# A nanobody against an Smr domain-containing protein

The target is an Smr domain-containing protein from Oscillospiraceae, possibly one domain of a longer chain. Its site lies toward the C-terminal end and combines helices with loops.

Target sequence: MKAITRELNLELGRPTADEALRRLEAELEAARHMNTPLLKLIHGYGSSGKGGRIRTASRKYLLAQQEKGRIAAVVPGERFTIFDETTRRALQQYPHLRQDRDLERENMGVTFVFMRRF

Starting nanobody (VHH): QVQLVESGGGLVQAGGSLRLSCAASGFTLSDDLVYWYRQAPGKEREWVAAINYRKGRTRYADSVKGRFTISRDNAKNTVYLQMNSLKPEDTAVYYCNVLALPPSGPREEYWGQGTQVTVSA

A model of the two together, with the target as the first chain:
Amino acid sequence: MKAITRELNLELGRPTADEALRRLEAELEAARHMNTPLLKLIHGYGSSGKGGRIRTASRKYLLAQQEKGRIAAVVPGERFTIFDETTRRALQQYPHLRQDRDLERENMGVTFVFMRRF
Amino acid sequence: QVQLVESGGGLVQAGGSLRLSCAASGFTLSDDLVYWYRQAPGKEREWVAAINYRKGRTRYADSVKGRFTISRDNAKNTVYLQMNSLKPEDTAVYYCNVLALPPSGPREEYWGQGTQVTVSA
């Protein structure tokens, strides 16, 4: 079965940052149980590009999970570019990402989460 | 229909230069990612160079860094690969690959048919 990106809109229902984080925690647990290899999180970044609370909480949590070895890699949308080494490795493992519209767009409102090493 | 046409290949002696062209028709290059790949006989296709068309940023495989330059000419809707200091190991079919960004939907991938480059000792 070909790998697909599980897309999660953490802004759906206009949650608080805490509510969005609890959903992210649940979705990561589900991803581990279902062997989902990769998630794309849509969290926004605020109207000025500063102070996106869901983005900030989500990325802090994800970096902690990566440090604990519970996820393999985190690629912020602004680093989703062929000029980033992790992104290049991800594109080799998950070729369908070459078709993602956010490639090379520096979209600060998304984050890619890779559950498996590549 | 969208087409990519490579040209500029040929036979050249080691140390020589060639300029490959990848001319796009059926769409205008804008937010597209353009790659050059090559495939030598009996080997896997390998990436050579890339340009982020919107930003103009470039990246090269280590084997060609300093010798090859990828560039664009917007007026001709064309991407170039300038190949200098050619070596016999650069002998391959060179392919242009474009990841186009349409107004909506996923990126669309296009390949040219390739152009042969042969570098004699």
């Amino acid at each position: 079965m070909k790998a697909i990106t599980r897309e999660l809109n953490l802004e759906l229902g206009r949650p608080t940052a805490d509510e969005a984080l609890r959903r992210l925690e649940a979705e990561l647990e589900a991803a581990r149980h279902m062997n989902t290899p990769l998630l794309k999180l849509i969290h926004g970044y605020g109207s000025s590009g500063k102070g996106g609370r869901i983005r900030t909480a989500s990325r802090k949590y994800l970096l902690a999970q990566q440090e604990k070895g519970r996820i393999a890699a985190v690629v912020p949308g602004e680093r989703f570019t062929i000029f980033d080494e992790t992104t290049r490795r991800a594109l080799q493992q998950y070729p369908h990402l070459r078709q993602d519209r956010d490639l090379e767009r520096e979209n600060m409102g998304v984050t890619f989460v890779f559950m498996r090493r590549f | 229909q969208v087409q990519l046409v490579e040209s500029g290949g040929g036979l050249v002696q080691a140390g020589g230069s060639l300029r490959l062209s990848c001319a796009a028709s059926g769409f205008t290059l804008s937010d597209d990612l353009v790659y050059w790949y090559r495939q030598a006989p009996g080997k896997e296709r390998e990436w050579v160079a890339a340009i982020n068309y919107r930003k103009g940023r470039t990246r090269y495989a280590d084997s060609v860094k300093g010798r090859f330059t990828i560039s664009r000419d917007n007026a001709k809707n064309t991407v170039y690969l300038q190949m200098n200091s050619l070596k016999p190991e650069d002998t391959a079919v060179y392919y242009c690959n474009v990841l186009a960004l349409p107004p909506s939907g996923p990126r669309e991938e296009y390949w040219g048919q390739g152009t042969q480059v042969t570098v004699s000792a």

Numbering runs sequentially along each chain, with no antibody scheme applied. All structures are modelled, and every statement about binding is a prediction drawn from them, not a measurement. Each round is compared with the parent, the best design up to that point. Edits always refer to nanobody residues.

## The span from F83 to R101

Round 1 makes E109D in CDR3, where the glutamate forms a salt bridge with target R98. The modelled interaction gets weaker. Aspartate keeps the bridge, but nanobody R107 now lies near the like-charged target R105. The shorter acid may pull the loop into a less comfortable position in this parent.

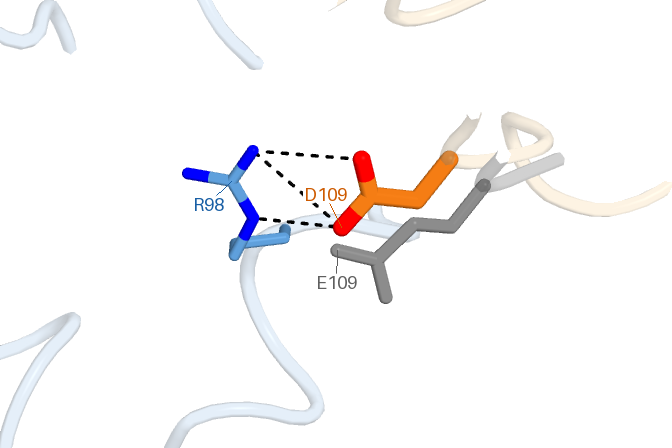
E109D beside target R98, with the old side chain in gray, the new one in orange and target residues in blue. The close-ups each come from a single predicted structure, whose polar contacts are dashed; only those that persist from model to model count as bonds in the text.

Round 2 combines R57S in CDR2 with P102S and G105T in CDR3. R57 rests against target F83, while P102 and G105 make backbone hydrogen bonds to target R101. The set is predicted to be very harmful, and the complex cannot be modelled reliably. Lost cover over F83 or an altered loop shape could be responsible.

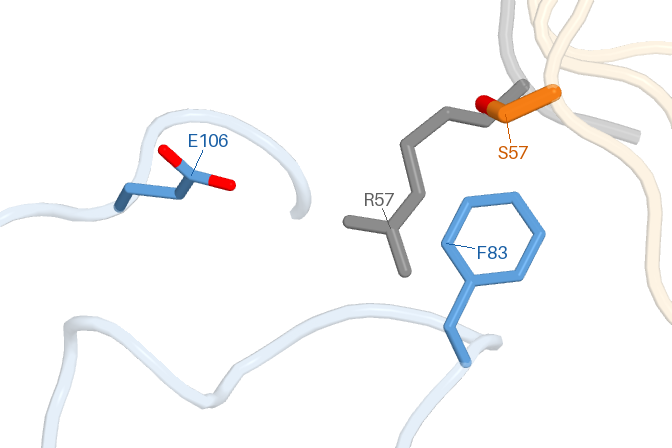
R57S with target F83 and E106.

Round 3 brings together Y35E, N52R, P102H and E109D. In CDR1, Y35 lies against target I82; in CDR2, N52 touches F83 and hydrogen-bonds to E104. P102 and E109 engage target R101 and R98 as before. The combination is predicted to boost binding, and all four edits pass into the new parent.

E35 forms a salt bridge with target R98. R52 keeps the F83 contact and binds E104 through both a salt bridge and a backbone hydrogen bond. D109 bridges to R98 and hydrogen-bonds to Q99, while H102 has no lasting partner. Nearby, nanobody D31 loses its bridge to target R105, and R54 is no longer close to that like charge. Better charge pairing is a plausible explanation, though no edit can be credited separately. E109D, unfavorable alone, evidently fits within this set.

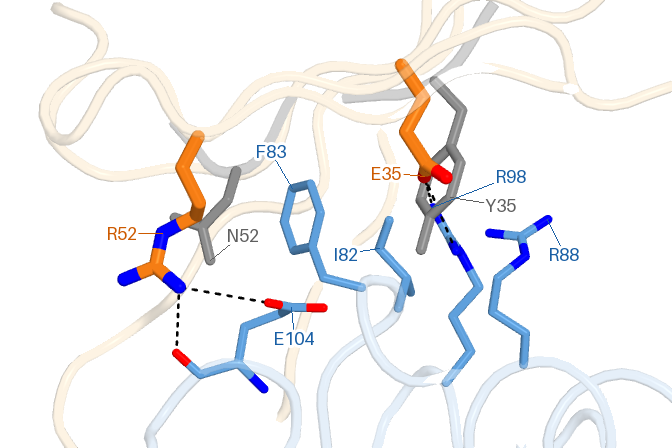
N52R and Y35E among target I82, F83, R88, R98 and E104.

Round 4 introduces L33F, R57Y and R107Y. L33 in CDR1 contacts target I82, F83 and E104, and R57 leans on F83. R107 in CDR3 runs along Q99, R101 and L103, hydrogen-bonding to their backbone. The modelled interaction gets much weaker, with no dependable arrangement of the two proteins. The rings may crowd the interface, and tyrosine cannot reproduce arginine's array of hydrogen-bond donors.

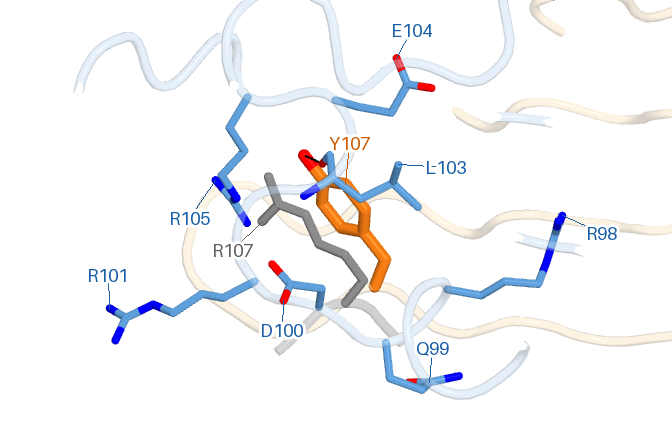
R107Y beside the target stretch from R98 to R105.

Round 5 tests R59Y, L99V and S104G. R59 in CDR2 contacts target F83 and its backbone, bridges to E85 and sits near the positive R88. In CDR3, L99 rests on target R98 and S104 grazes R101. These edits are computed to be strongly unfavorable. No trustworthy complex emerges, so the contacts cannot show which is at fault.

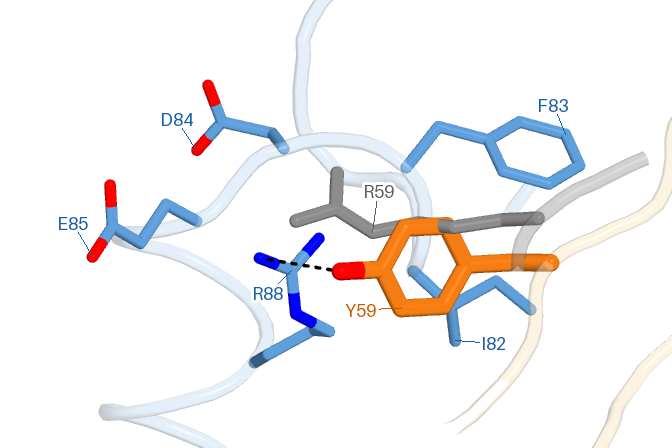
R59Y with target I82, F83, D84, E85 and R88.

Round 6 makes L29I, E35Y, S104T and D109E. L29 in CDR1 has no regular target partner, S104 only brushes R101, and E35 and D109 both pair with R98. The result is predicted to diminish binding sharply, leaving the nanobody's placement uncertain. Two edits undo parts of round 3, and removing an acid from beside R98 is a likely contributor.

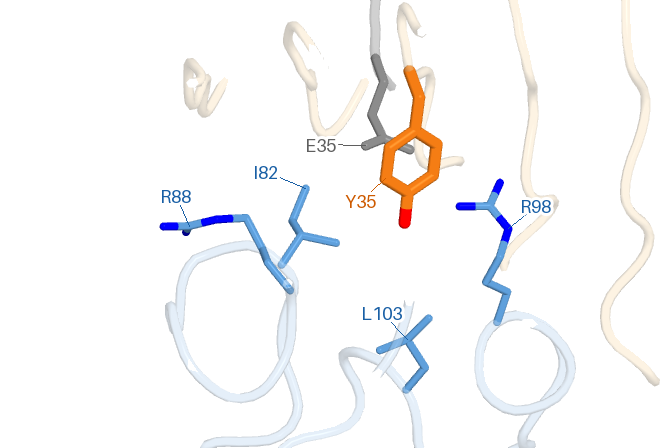
E35Y near target I82, R88, R98 and L103.

Round 7 returns to the positions of round 5 with R59L, L99Y and S104R, replacing the side chains at target F83 and E85, at R98, and at the edge of R101. The set is predicted to be harmless but no improvement, and the parent stays. L59 lies against F83 and R88. Y99 touches R98 and L103 and hydrogen-bonds to the R98 backbone, while R104 skims R105. These gains may offset losses such as the E85 bridge and the backbone pairing of nanobody R107 with target Q99.

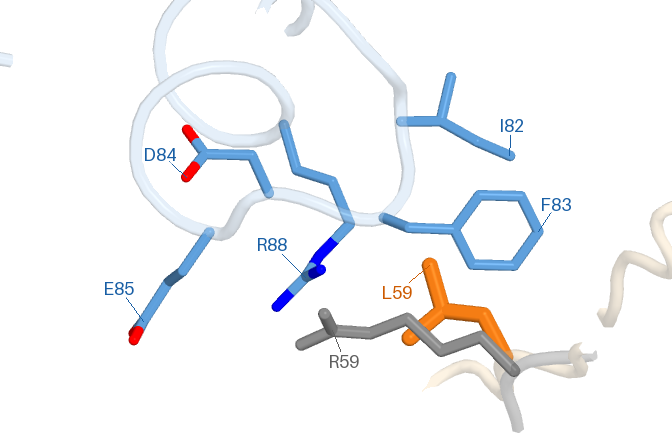
R59L with target I82, F83, D84, E85 and R88.

## R98 and the loop that follows it

Round 8 makes only R107L, replacing the arginine that follows the target backbone from Q99 to L103. The edit is predicted to be highly harmful, and no credible binding mode remains. Leucine is shorter and its side chain donates no hydrogen bonds, so it probably cannot fasten CDR3 to this loop.

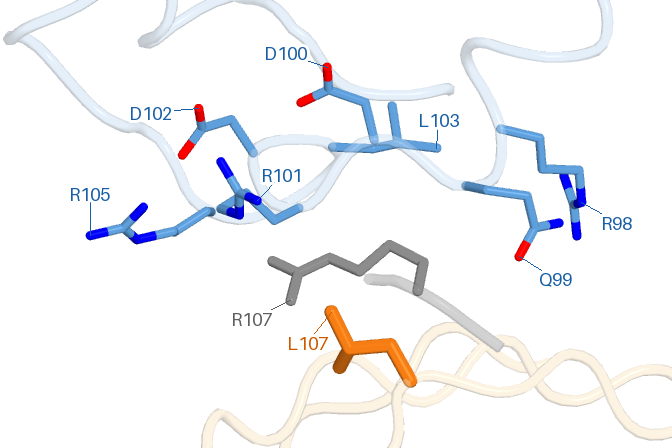
R107L, laid onto the parent's pose, beside target residues from R98 to R105.

Round 9 tries L99S, at the leucine resting on target R98. The modelled interaction becomes far weaker and the docking unreliable. A small polar side chain may leave a gap beside the arginine or give CDR3 too little support.

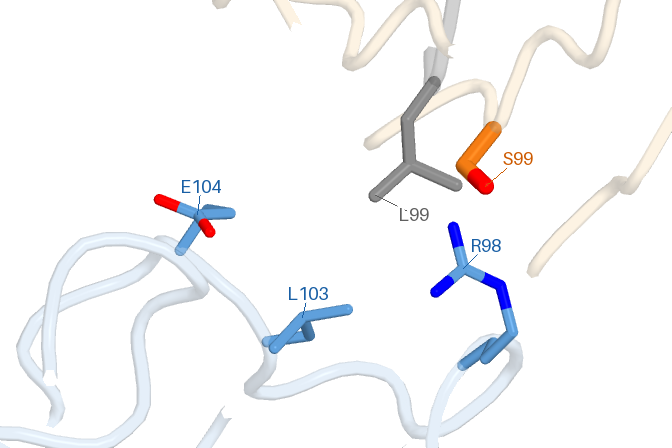
L99S near target R98, L103 and E104.

Round 10 combines L33A, L101D and S104K. L33 touches target I82, F83 and E104, L101 in CDR3 touches E104, and S104 lies at the fringe of R101. Predicted binding is essentially unchanged, so the edits are not kept. A33 retains only I82, D101 forms a salt bridge with target R105, and K104 finds no consistent partner. The new charge pair may compensate for the reduced packing.

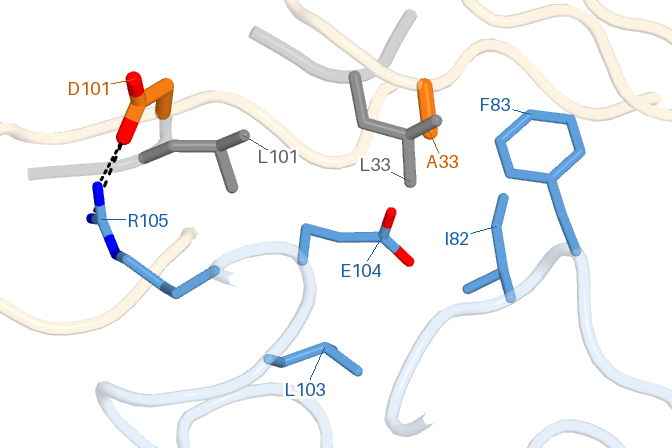
L33A and L101D with target I82, F83, L103, E104 and R105.

Round 11 introduces K55N, N97A and L99F. K55 in CDR2 makes no sustained contact, whereas in CDR3, N97 hydrogen-bonds to target R98 and L99 lies against it. The trio is computed to be very unfavorable, without a well-defined complex. Alanine cannot supply N97's side-chain hydrogen bond. Since tyrosine was tolerated at 99 in round 7, ring size alone is an unconvincing explanation.

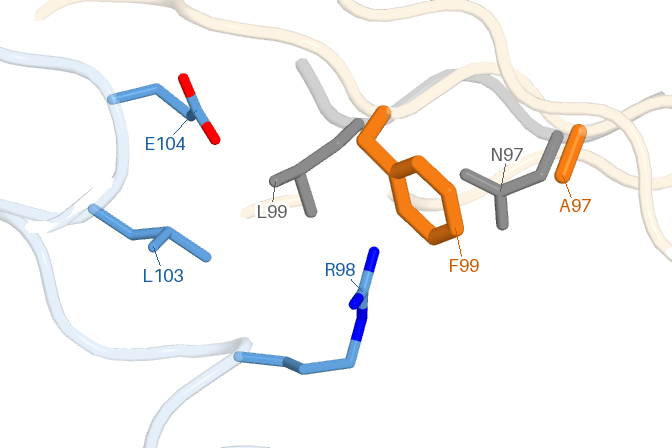
L99F and N97A near target R98, L103 and E104.

Round 12 isolates L99V, again changing the leucine against target R98. This edit is predicted to diminish binding greatly, and the model finds no convincing fit. Valine is hydrophobic but short and branched close to the backbone. Taken with serine and tyrosine, it suggests that the position needs reach as well as nonpolar surface. L99V could by itself account for round 5.

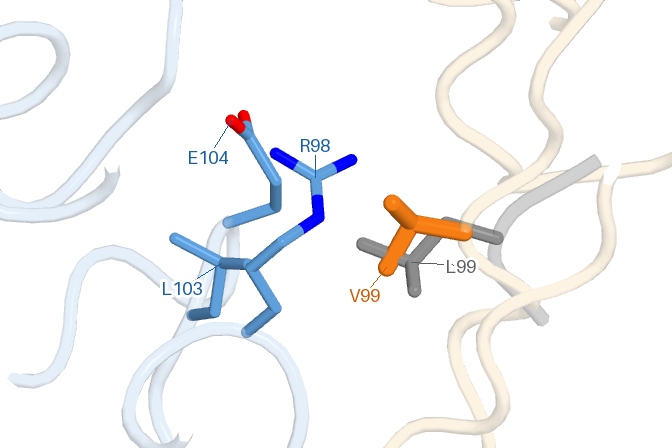
L99V near target R98, L103 and E104.

Round 13 makes R107D, at the arginine bonded to the backbone of target Q99, R101 and L103. The modelled interaction is much weaker, with no secure placement. Aspartate is polar, but it is short and would be a poor partner for backbone carbonyls. Like leucine, it points to a need for length and hydrogen-bond donors.

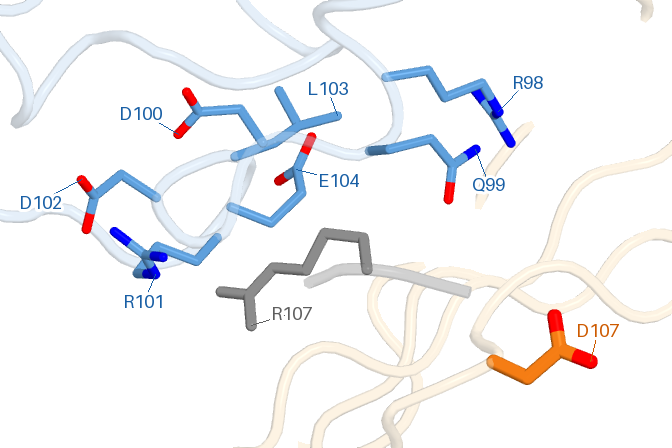
R107D, laid onto the parent's pose, beside target R98 through E104.

Round 14 shortens the CDR1 acid that bridges to target R98 with E35D. The change is computed to be unfavorable. D35 loses the salt bridge and only grazes I82, and new backbone hydrogen bonds to target Q92 and R105 do not make up the difference. The charge is the same, so glutamate's extra methylene probably supplies the reach to R98.

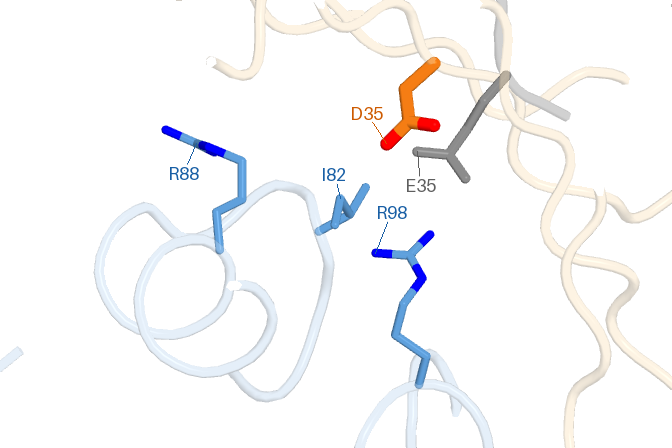
E35D with target I82, R88 and R98.

## The patch around F83 and R88

Round 15 combines R59K with P103R and E108Y in CDR3. R59 engages target F83 and E85 close to R88, P103 has no stable contact, and E108 brushes Q99. The set is predicted to be helpful and becomes the new parent.

K59 lies against F83 and R88, giving up the E85 bridge while remaining near a like charge. R103 has no firm partner, and Y108 only skims Q99. Elsewhere, nanobody E35 gains contact with target I82, L99 loses contact with R98, and R107 trades its backbone pairing with Q99 for a bond to the D100 backbone. These shifts do not clearly explain the gain, and they hint that L99 matters for more than touching R98.

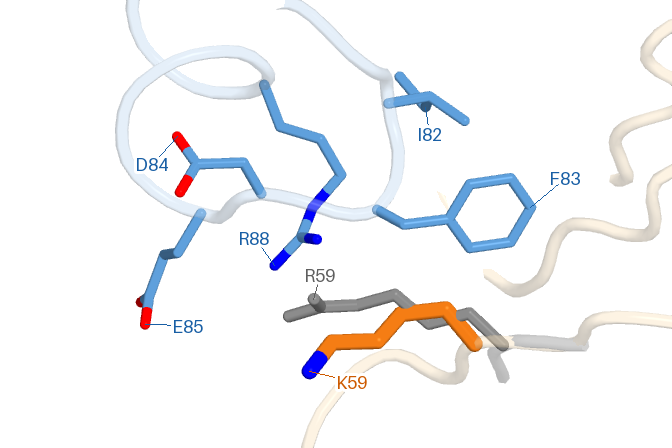
R59K with target I82, F83, D84, E85 and R88.

Round 16 makes A50F, K59R and D109N. A50 in CDR2 sits against target F83, K59 touches F83 and R88, and D109 binds R98 and Q99. The edits are predicted to be severely harmful, and the complex is left unresolved. Phenylalanine may not fit where alanine did, and asparagine cannot form the R98 salt bridge. Arginine at 59 served earlier parents, making it a less likely main cause.

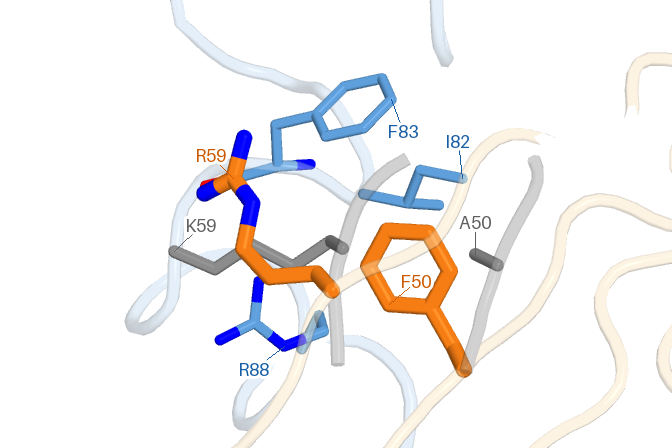
K59R and A50F near target I82, F83 and R88.

Round 17 tests K59F, replacing the lysine against target F83 and R88. The modelled interaction weakens greatly. F59 still touches F83 but not R88, and nanobody D109 loses its hydrogen bond to target Q99. Removing the like charge is not enough; the rigid ring may shift how the nanobody sits.

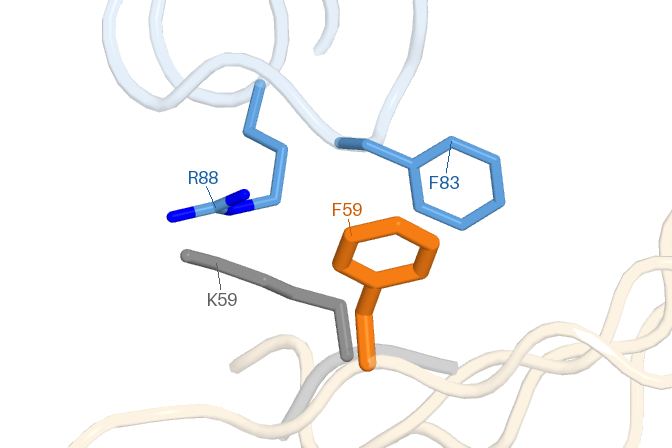
K59F beside target F83 and R88.

Round 18 applies K59W to the same lysine at target F83 and R88. It is computed to be strongly unfavorable, and no reliable complex is obtained. Together with phenylalanine, and less directly the tyrosine of round 5, tryptophan suggests that this spot accommodates rings poorly.

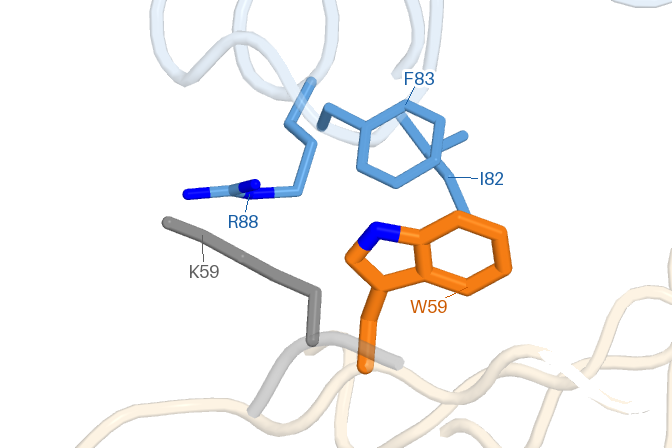
K59W near target I82, F83 and R88.

Round 19 makes K59E, reversing the charge that lies against target F83 and beside R88. The edit is predicted to boost binding and is kept. E59 preserves the F83 contact without forming a salt bridge to R88. The likely benefit is relief from repulsion, achieved with a side chain that remains slim and flexible.

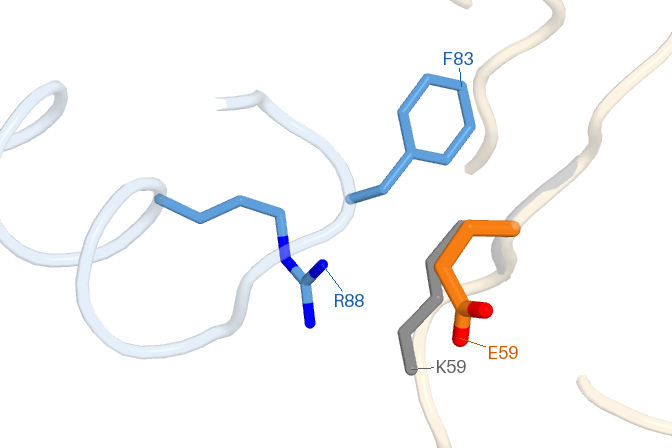
K59E beside target F83 and R88.

## The interface as a whole

The best design is that of round 19, carrying Y35E, N52R, R59E, P102H, P103R, E108Y and E109D. Its predicted binding is far stronger than that of the starting nanobody, although confidence in the modelled interface is only moderate.

Final sequence: QVQLVESGGGLVQAGGSLRLSCAASGFTLSDDLVEWYRQAPGKEREWVAAIRYRKGRTEYADSVKGRFTISRDNAKNTVYLQMNSLKPEDTAVYYCNVLALHRSGPRYDYWGQGTQVTVSA

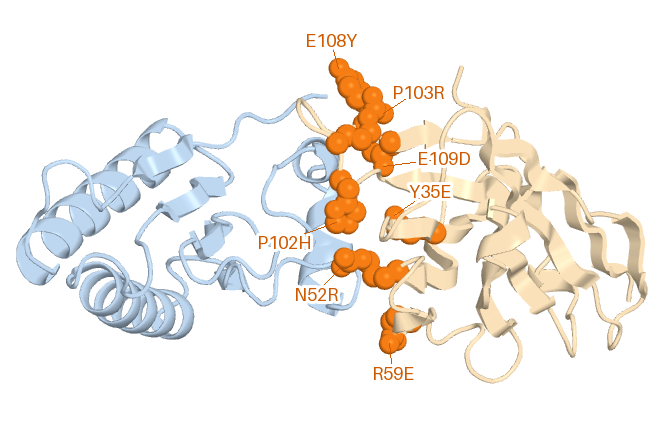
The final complex, with the target in pale blue, the nanobody in pale orange and side chains that differ from the start as orange spheres.

The predictions favor surrounding target R98 with acids and hydrogen-bonding partners: nanobody E35 and D109, supported by N97 and framework Y37. Position 35 needs glutamate's length, whereas aspartate at 109 is favored only in combination with other edits. Along the target's D100 to L103 loop, they favor R107, long and able to donate hydrogen bonds to the backbone. Nanobody position 99 is best left as leucine, with tyrosine tolerated in one combination.

Target F83 is covered by nanobody L33, A50, R52, R57 and E59. R52 also pairs with target E104, and a flexible acid is preferred at 59, near target R88. The predictions argue against aromatic rings at 59, serine or valine at 99, aspartate at 35, and replacing R107. Above all, they favor side chains that match the target's charges and also have the length and shape to fit.